The target was an immunoglobulin-like domain-containing protein from Brochothrix thermosphacta.

Target sequence: MSTKRPEPPTIKPNPFYENKTGINGKYTGEINHAIAFLNNSAKAKGGTFSNGNFFYYIGSGVTINDKLEIQGYDINSQPVTEKINIEILKATTEEE

Starting antibody Fv, numbered sequentially along each chain: VH: EVQLVESGGGVVQPGGSLRLSCAASGFTSNLGRMSWIRQAPGKGLEWVSGIRRRRNKTYYRDSVKGRFTISRDNSRKTLYLQMNSLRAEDTAVYYCAREDEKYYDSFGLAYWGQGTTVTVSS VL: DIVMTQTPLSLPVTPGEPASISCRSNQDLDDEINPMSLEWYLQKPGQSPRLLIYKILLRASGVPDRFSGSGAGTDFTLRISRVEAEDVGVYYCMQSLKYPYTFGQGTKVDIK

A model of the two together, with the target as the first chain:
């Protein structure tokens, strides 16, 4: 029987560029899935978490004027991280 | 039911020319980012040329620049590779491949044809 | 051009045991605009290549969950948690950050 308490999970998203459809970054601990919040509205349950990296598909339509956050959840759908604000940056590529 | 089918391979002498075709079917959108990848007998995969969705911007590995031309006809959903001044080292199976794209994101070369064989020998 | 280096080049495996393949780039693939531009492909004997993993860690459609990808920067790994006989073939990593796209040399996975 273990009495050791694990460190709280963390989620560290990269800045989100306006013309992208996925949130990505690093994480620690046990995270099963995530929910993004776009202008305080919860998006779909999703995200792939593997070996310290994650990717969450949010779709198109996020703009520099939006508020974007993400929160990690355990297998029982309990939040295990804070809501983390994601900086949105203007697209810099002139191609496609 | 999505499918890529290459054709136009054959045997040609050094200095000769061939045109490869890749017919796309079953896709619901216009052609996106596509590539030609080749594999010499007993060797690994080698990217040869690519074309982007917009403006048909084209890209080539250095060893084929000036000899090969990638192009496409979106109305016929067909990708082409014109190969001129062929050399023995161009001998390979040539695959066409299409990226899986959502909005401006690419999700890897998700669709591959069966390949067409090009043999350059004297 | 970005050079991709795979190790090992030959990987004999015992079914039921784990296996790992390493892929290193000579340039950082951690891009502000197009991060995670690293894929893994499998070419089974006599077949065309097929996409296994994209964006470092995402499984393509129909790929069993025994396959996983990880890594960042210049160092990437494909892991098979329990090798099966059907997993034999040549595995390639590829960077898709910059043209020309470039593959690793391939890792031939075969049953011991």
């Amino acid at each position: 029987m273990s009495t050791k308490r694990p460190e709280p999970p963390t989620i560290k998203p990269n800045p989100f560029y306006e013309n992208k459809t996925g949130i990505n970054g690093k994480y620690t601990g046990e995270i099963n899935h995530a929910i993004a919040f776009l202008n305080n509205s919860a998006k779909a349950k999703g995200g792939t978490f593997s070996n310290g990296n994650f990717f969450y598909y949010i779709g198109s339509g996020v703009t520099i004027n939006d508020k974007l956050e993400i929160q990690g959840y355990d297998i029982n759908s309990q939040p295990v991280t804070e809501k983390i604000n994601i900086e949105i940056l203007k697209a810099t590529t002139e191609e496609e | 039911e999505v499918q890529l089918v290459e054709s136009g391979g054959g045997v040609v002498q050094p200095g000769g020319s061939l045109r490869l075709s890749c017919a796309a079917s079953g896709f619901t959108s216009n052609l996106g980012r596509m590539s030609w990848i080749r594999q010499a007998p007993g060797k690994g995969l080698e990217w040869v040329s690519g074309i982007r969705r917009r403006r048909n911007k084209t890209y080539y590995r250095d060893s084929v620049k000036g000899r090969f031309t990638i192009s496409r006809d979106n109305s016929r959903k067909t990708l082409y590779l014109q190969m001129n001044s062929l050399r023995a080292e161009d001998t390979a199976v040539y695959y066409c491949a299409r990226e899986d794209e959502k909005y401006y994101d690419s999700f890897g070369l998700a669709y591959w044809g069966q390949g067409t064989t090009v043999t350059v020998s004297s | 051009d970005i050079v991709m280096t795979q190790t090992p080049l030959s990987l004999p495996v015992t079914p039921g045991e784990p296996a790992s393949i390493s892929c290193r780039s000579n340039q950082d693939l951690d891009d502000e605009i197009n991060p995670m531009s690293l894929e893994w492909y499998l070419q089974k004997p006599g077949q065309s290549p097929r996409l296994l993993i994209y964006k470092i860690l995402l499984r393509a459609s129909g790929v069993p969950d025994r396959f996983s990808g990880s890594g960042a920067g210049t160092d990437f790994t494909l892991r098979i948690s329990r090798v099966e006989a059907e997993d034999v073939g040549v595995y390639y990593c590829m960077q898709s950050l910059k043209y020309p796209y470039t593959f690793g040399q391939g890792t031939k996975v075969d049953i011991k």

Every structure and binding outcome described here was computed, not measured.

## Mutant 1

Heavy-chain p.Arg52Tyr replaced a CDR-H2 arginine that lay against target Glu96. The mutant came out behind the starting design in the prediction. It could not be placed reliably on the target, perhaps because a bulky ring fitted poorly there.

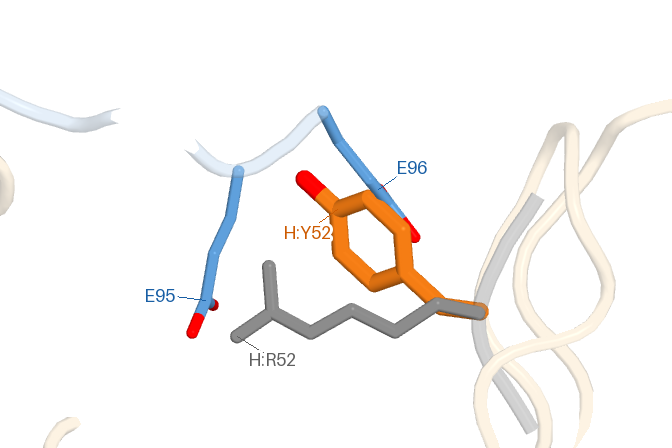
Heavy-chain p.Arg52Tyr overlaid on the earlier pose near Glu95 and Glu96, with the old side chain gray, the new one orange and target residues blue. In every panel, a dashed line is a polar contact in that particular model; the text goes by what most predictions agree on, which may be fewer bonds.

## Mutant 2

Heavy-chain p.Arg33His removed a salt bridge to target Glu96, while light-chain p.Ile33Asn changed a CDR-L1 residue touching target Tyr17 and Thr92. Together they were predicted to weaken binding. The pose was uncertain; histidine, being short and mostly neutral, may have been a poor partner for glutamate.

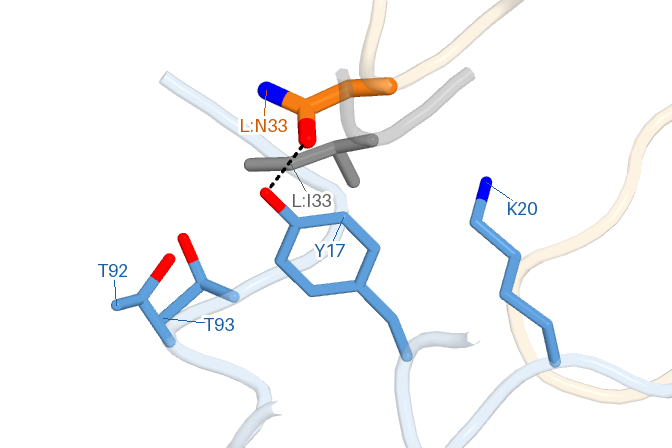
Light-chain p.Ile33Asn with target Tyr17, Lys20, Thr92 and Thr93.

## Mutant 3

Light-chain p.Ile33Glu altered the same contact with target Tyr17 and Thr92. This mutant came out far ahead in the prediction and became the running best. Glutamate kept both contacts and hydrogen-bonded to the backbone and side chain of Thr92, while light-chain Met36 gained contact with target Phe55. The carboxylate probably satisfied polar groups that isoleucine could only cover.

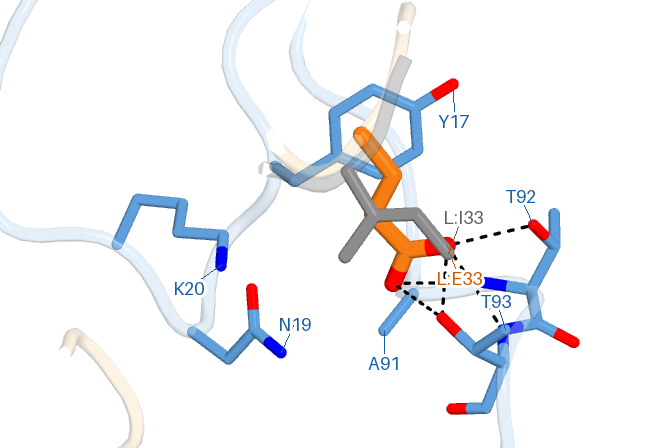
Light-chain p.Ile33Glu with target Tyr17, Lys20, Ala91 and Thr92.

## Mutant 4

Heavy-chain p.Arg53Gln changed a residue that touched target Glu96 and hydrogen-bonded to it through its backbone; light-chain p.Lys55Phe changed one resting on target Phe55. Predicted binding weakened. The new phenylalanine still met Phe55, but glutamine only grazed Glu96, and light-chain Met36 lost its contact with Phe55. Removing positive charge near the target's acidic tail may have contributed.

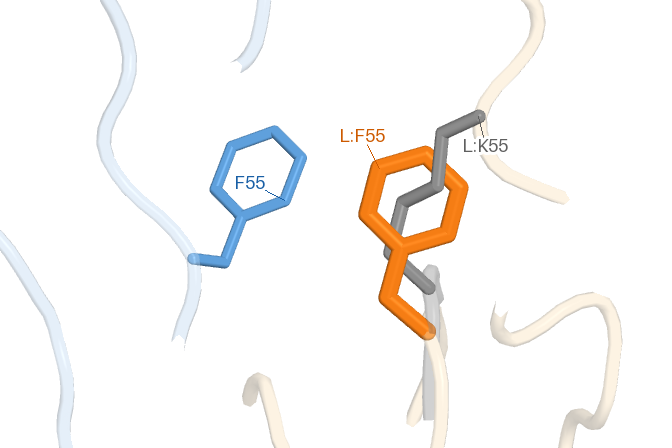
Light-chain p.Lys55Phe with target Phe55.

## Mutant 5

Heavy-chain p.Tyr104Ile and p.Asp105Ser altered CDR-H3. Tyr104 had touched target Asn19 and Glu95, while Asp105 lay against target Lys20 and hydrogen-bonded to Thr21. The prediction put this mutant far behind the running best. No dependable pose emerged, possibly because both shorter side chains fell short of their partners.

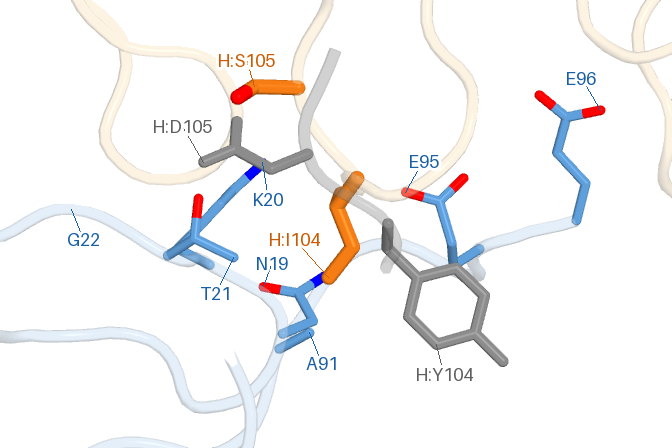
Heavy-chain p.Tyr104Ile and p.Asp105Ser overlaid on the earlier pose near target Asn19, Lys20, Thr21 and Glu95.

## Mutant 6

Light-chain p.Glu32Pro changed a residue that brushed target Pro15 and Tyr17, and light-chain p.Leu57Phe enlarged a CDR-L2 residue touching target Thr48 and Asn53. The pair was predicted to strengthen binding and was carried forward. Proline remained peripheral, whereas phenylalanine added target Ser50, Phe54 and Phe55 to the earlier contacts. Broader coverage of these strands was a likely reason, although neither mutation was tried alone.

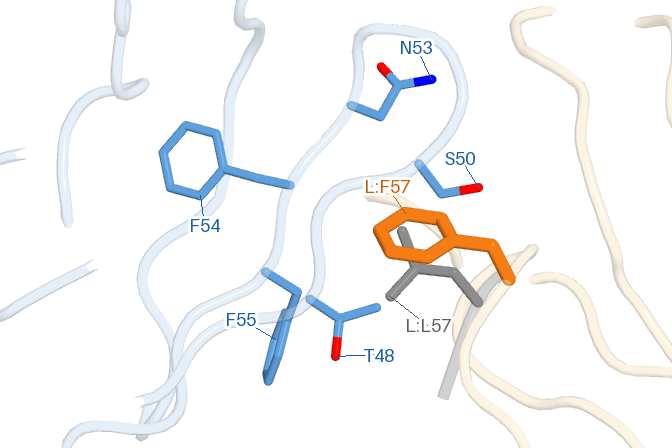
Light-chain p.Leu57Phe with target Thr48, Ser50, Asn53, Phe54 and Phe55.

## Mutant 7

Heavy-chain p.Tyr104Lys replaced the ring lying against target Asn19. Predicted binding was essentially unchanged, and the running best stayed. Lysine also reached Asn19, suggesting that a long side chain could stand in for the ring.

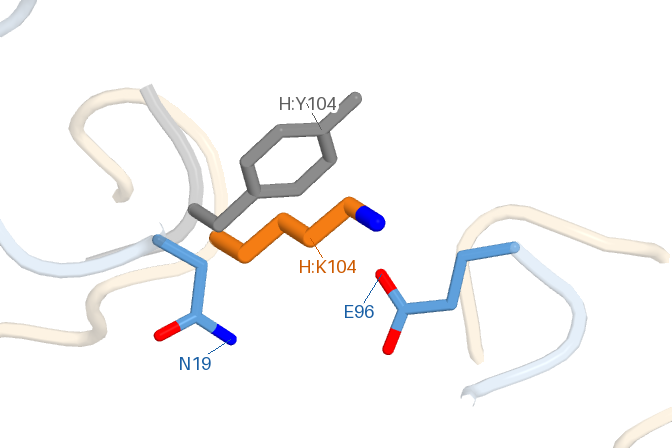
Heavy-chain p.Tyr104Lys with target Asn19 and Glu96.

## Mutant 8

Heavy-chain p.Phe107His changed a CDR-H3 contact with target Phe55, and light-chain p.Pro32Asp replaced a residue skimming target Tyr17. This mutant came out behind in the prediction. Aspartate settled against Tyr17, but histidine found no stable partner, and heavy-chain Lys102 lost target Tyr57. The more polar ring may have suited this aromatic patch poorly.

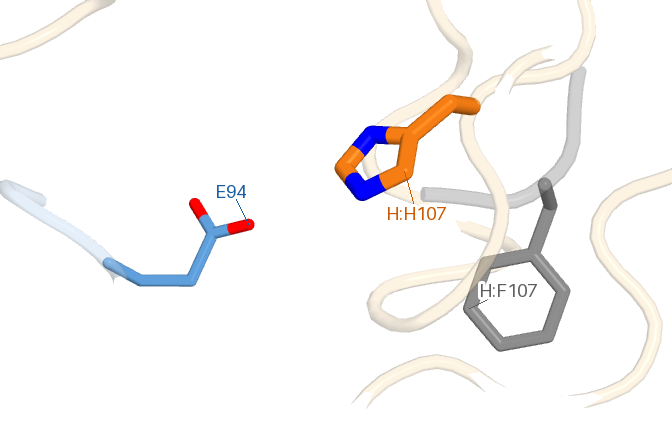
Heavy-chain p.Phe107His near target Glu94, with the old binder overlaid on the new pose.

## Mutant 9

Light-chain p.Phe57Gln and p.Leu58Glu replaced neighbours that both touched target Thr48 and Phe55, with Phe57 also covering Ser50, Asn53 and Phe54. They were predicted to weaken binding greatly. The antibody had no well-defined placement, plausibly because polar side chains could not replace the hydrophobic cover over these strands.

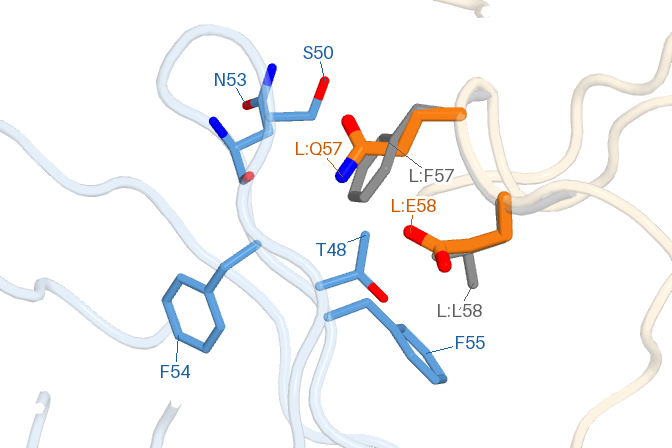
Light-chain p.Phe57Gln and p.Leu58Glu overlaid on the earlier pose near target Thr48, Asn53 and Phe55.

## Mutant 10

Heavy-chain p.Arg52Ile replaced the arginine against target Glu96, and heavy-chain p.Glu101Leu changed a CDR-H3 residue with no lasting target contact. The mutant came out ahead in the prediction and became the running best.

Isoleucine only grazed target Glu95, and leucine made no stable contact, so the gain appeared indirect. Heavy-chain Arg33 gained a salt bridge to Glu95, Arg53 met Glu96, and Tyr104 formed a backbone hydrogen bond with target Asn19. Removing Glu101, which had been near the like-charged Glu96 in the starting design, may have made the acidic tail easier to accommodate.

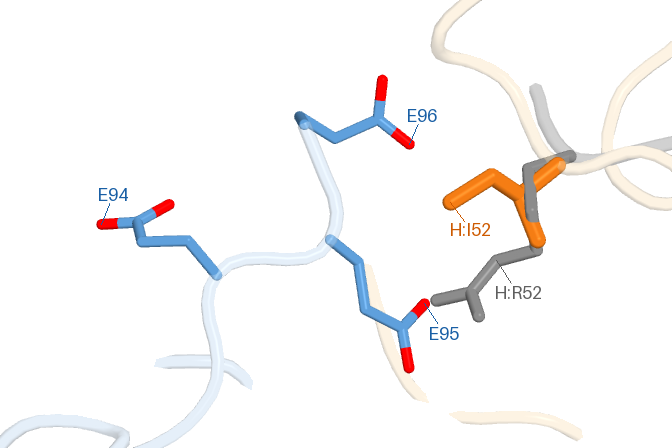
Heavy-chain p.Arg52Ile with target Glu94, Glu95 and Glu96.

## Mutant 11

Heavy-chain p.Phe107Ile removed a ring touching target Phe55 and Tyr57, while light-chain p.Phe57Gln removed the ring spanning target Thr48, Ser50 and Asn53 to Phe55. Predicted binding weakened sharply. The pose could not be resolved, consistent with losing two aromatic partners of Phe55 at once.

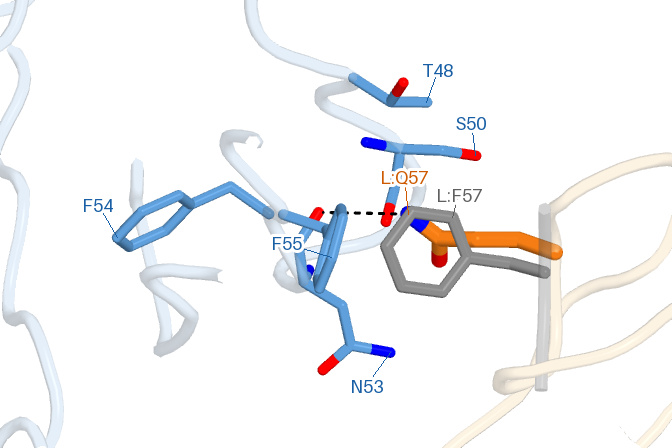
Light-chain p.Phe57Gln with target Thr48, Ser50, Asn53, Phe54 and Phe55.

## Mutant 12

Heavy-chain p.Asn30Asp changed a CDR-H1 residue with no persistent target contact. It came out about level in the prediction and was not kept. Aspartate also stayed clear of the target, probably too distant for its charge to matter.

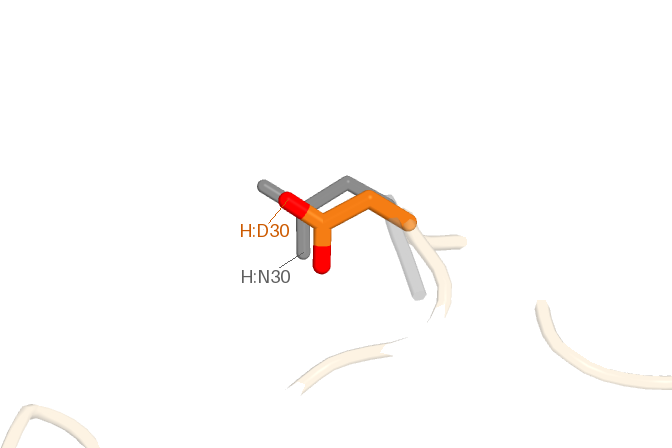
Heavy-chain p.Asn30Asp, with no target residue close enough to draw.

## Mutant 13

Heavy-chain p.Tyr104Gly changed a residue that touched target Asn19 and Glu96 and shared a backbone hydrogen bond with Asn19. The mutation was predicted to weaken binding. Glycine merely brushed target Asn19 and Lys20, and the hydrogen bond disappeared. Unlike lysine, it offered no side chain to pack, and it may have loosened the loop.

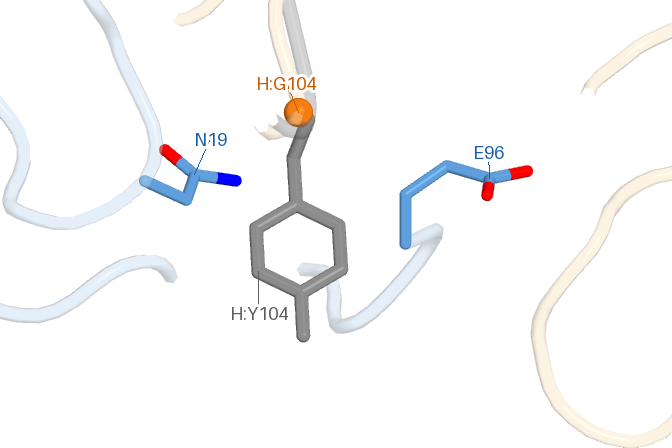
Heavy-chain p.Tyr104Gly with target Asn19 and Glu96.

## Mutant 14

Heavy-chain p.Tyr104Asn and p.Phe107Leu replaced the ring touching target Asn19 and Glu96 and the ring touching target Phe55 and Tyr57. The mutant fell far behind in the prediction. Asparagine kept only Glu96, leucine held no steady contact, and heavy-chain Tyr103 also lost Asn19. The smaller side chains apparently left CDR-H3 poorly supported at both sites.

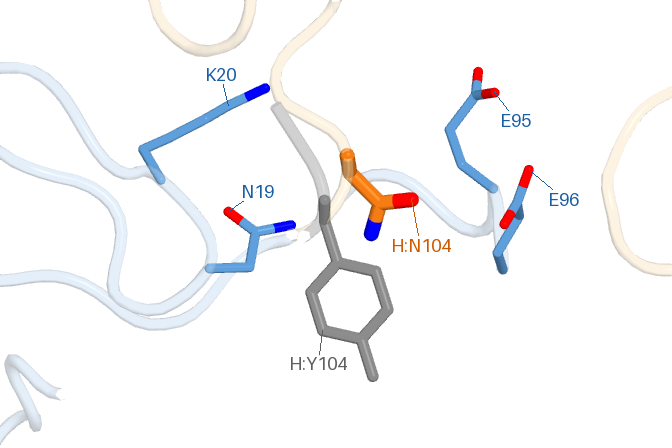
Heavy-chain p.Tyr104Asn with target Asn19, Lys20, Glu95 and Glu96.

## Mutant 15

Heavy-chain p.Asp105Gln replaced the aspartate that touched target Lys20 and hydrogen-bonded to Thr21; light-chain p.Pro32Val changed a marginal contact with target Tyr17. A large weakening of binding was predicted, and no trustworthy pose was found. As with serine earlier, losing the carboxylate beside Lys20 and Thr21 was a plausible cause, though both substitutions came with a second mutation.

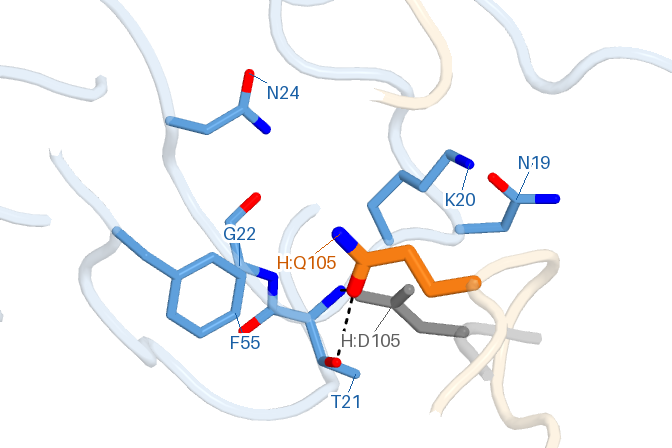
Heavy-chain p.Asp105Gln with target Asn19, Lys20, Thr21 and Gly22.

## Mutant 16

Light-chain p.Glu33Ile and p.Phe57Leu restored two starting residues. Glu33 had touched target Tyr17 and Ala91 and hydrogen-bonded to Thr92, while Phe57 covered target Thr48, Ser50 and Asn53 to Phe55. This mutant came out far behind in the prediction. Isoleucine kept only Tyr17, and leucine reached neither Phe54 nor Phe55. The lost hydrogen bonds and aromatic packing probably explained the drop, mirroring the earlier gains.

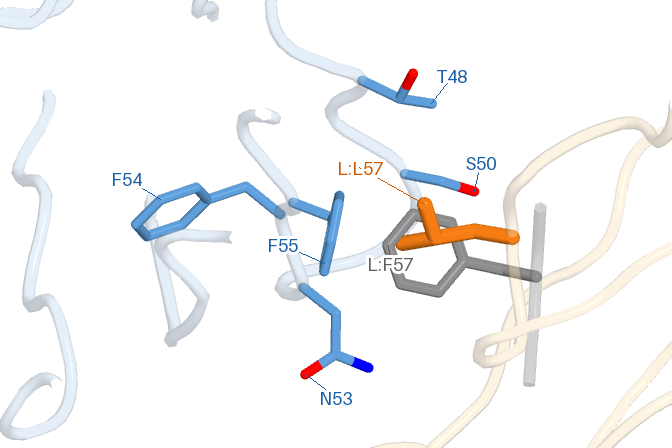
Light-chain p.Phe57Leu with target Thr48, Ser50, Asn53, Phe54 and Phe55.

## Mutant 17

Heavy-chain p.Arg54Gly removed a side chain lying against target Glu95 and Glu96, and light-chain p.Pro35Phe enlarged a residue that grazed target Asn24. The pair was predicted to weaken binding. Phenylalanine made fuller contact with Asn24, but glycine scarcely reached Glu96. Losing an arginine beside the acidic tail may have outweighed the added packing.

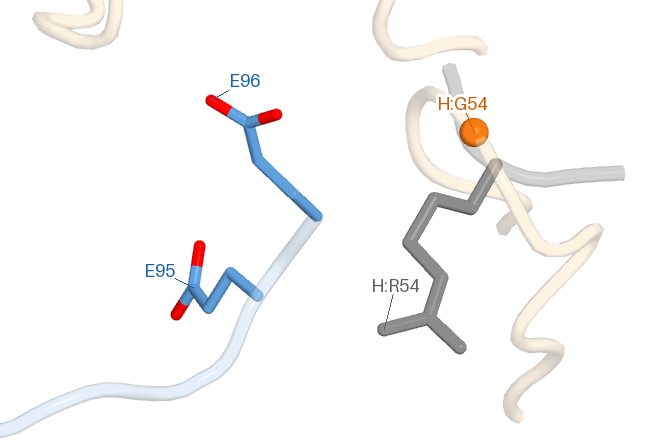
Heavy-chain p.Arg54Gly with target Glu95 and Glu96.

## The final design

Mutant 10 was the overall best, far ahead of the starting design in the prediction and with a confidently modelled interface. It carried heavy-chain p.Arg52Ile and p.Glu101Leu, and light-chain p.Glu32Pro, p.Ile33Glu and p.Leu57Phe.

Final sequence: VH: EVQLVESGGGVVQPGGSLRLSCAASGFTSNLGRMSWIRQAPGKGLEWVSGIIRRRNKTYYRDSVKGRFTISRDNSRKTLYLQMNSLRAEDTAVYYCAREDLKYYDSFGLAYWGQGTTVTVSS VL: DIVMTQTPLSLPVTPGEPASISCRSNQDLDDPENPMSLEWYLQKPGQSPRLLIYKIFLRASGVPDRFSGSGAGTDFTLRISRVEAEDVGVYYCMQSLKYPYTFGQGTKVDIK

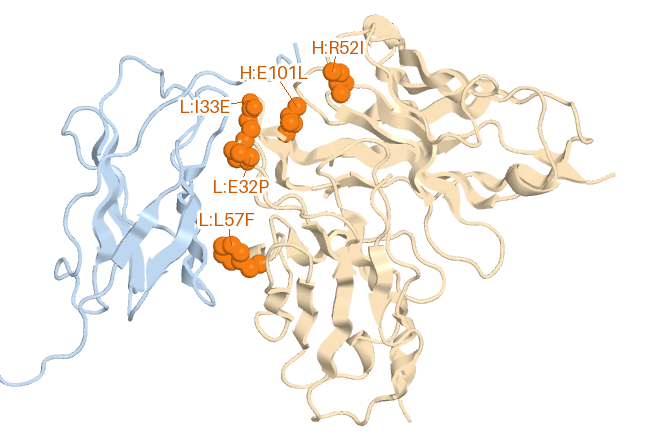
The final complex, with the target pale blue, the binder pale orange and side chains that differ from the start as orange spheres.

## What the predictions favored

Along the target's Tyr17 to Thr21 loop and at Thr92, the predictions favored hydrogen-bonding partners. Light-chain Glu33, facing Thr92, gave the clearest gain from one mutation. Heavy-chain Asp105 bonded to Thr21, and light-chain Asn34 to Lys20. Beside target Asn19, heavy-chain position 104 did best with a long side chain, tyrosine or lysine.

The strand surface around target Phe55 favored aromatic and hydrophobic cover from light-chain Phe57 and Leu58 and heavy-chain Phe107. The acidic tail, Glu95 and Glu96, favored arginines at heavy-chain positions 33, 53 and 54, while position 52 could do without one. These preferences were less certain because they rested on paired mutations.

The predictions argued against tyrosine at heavy-chain position 52, glycine at 104 and replacement of Asp105. They also disfavored stripping those three arginines from beside the tail, or putting smaller or more polar side chains in place of the rings facing target Phe55.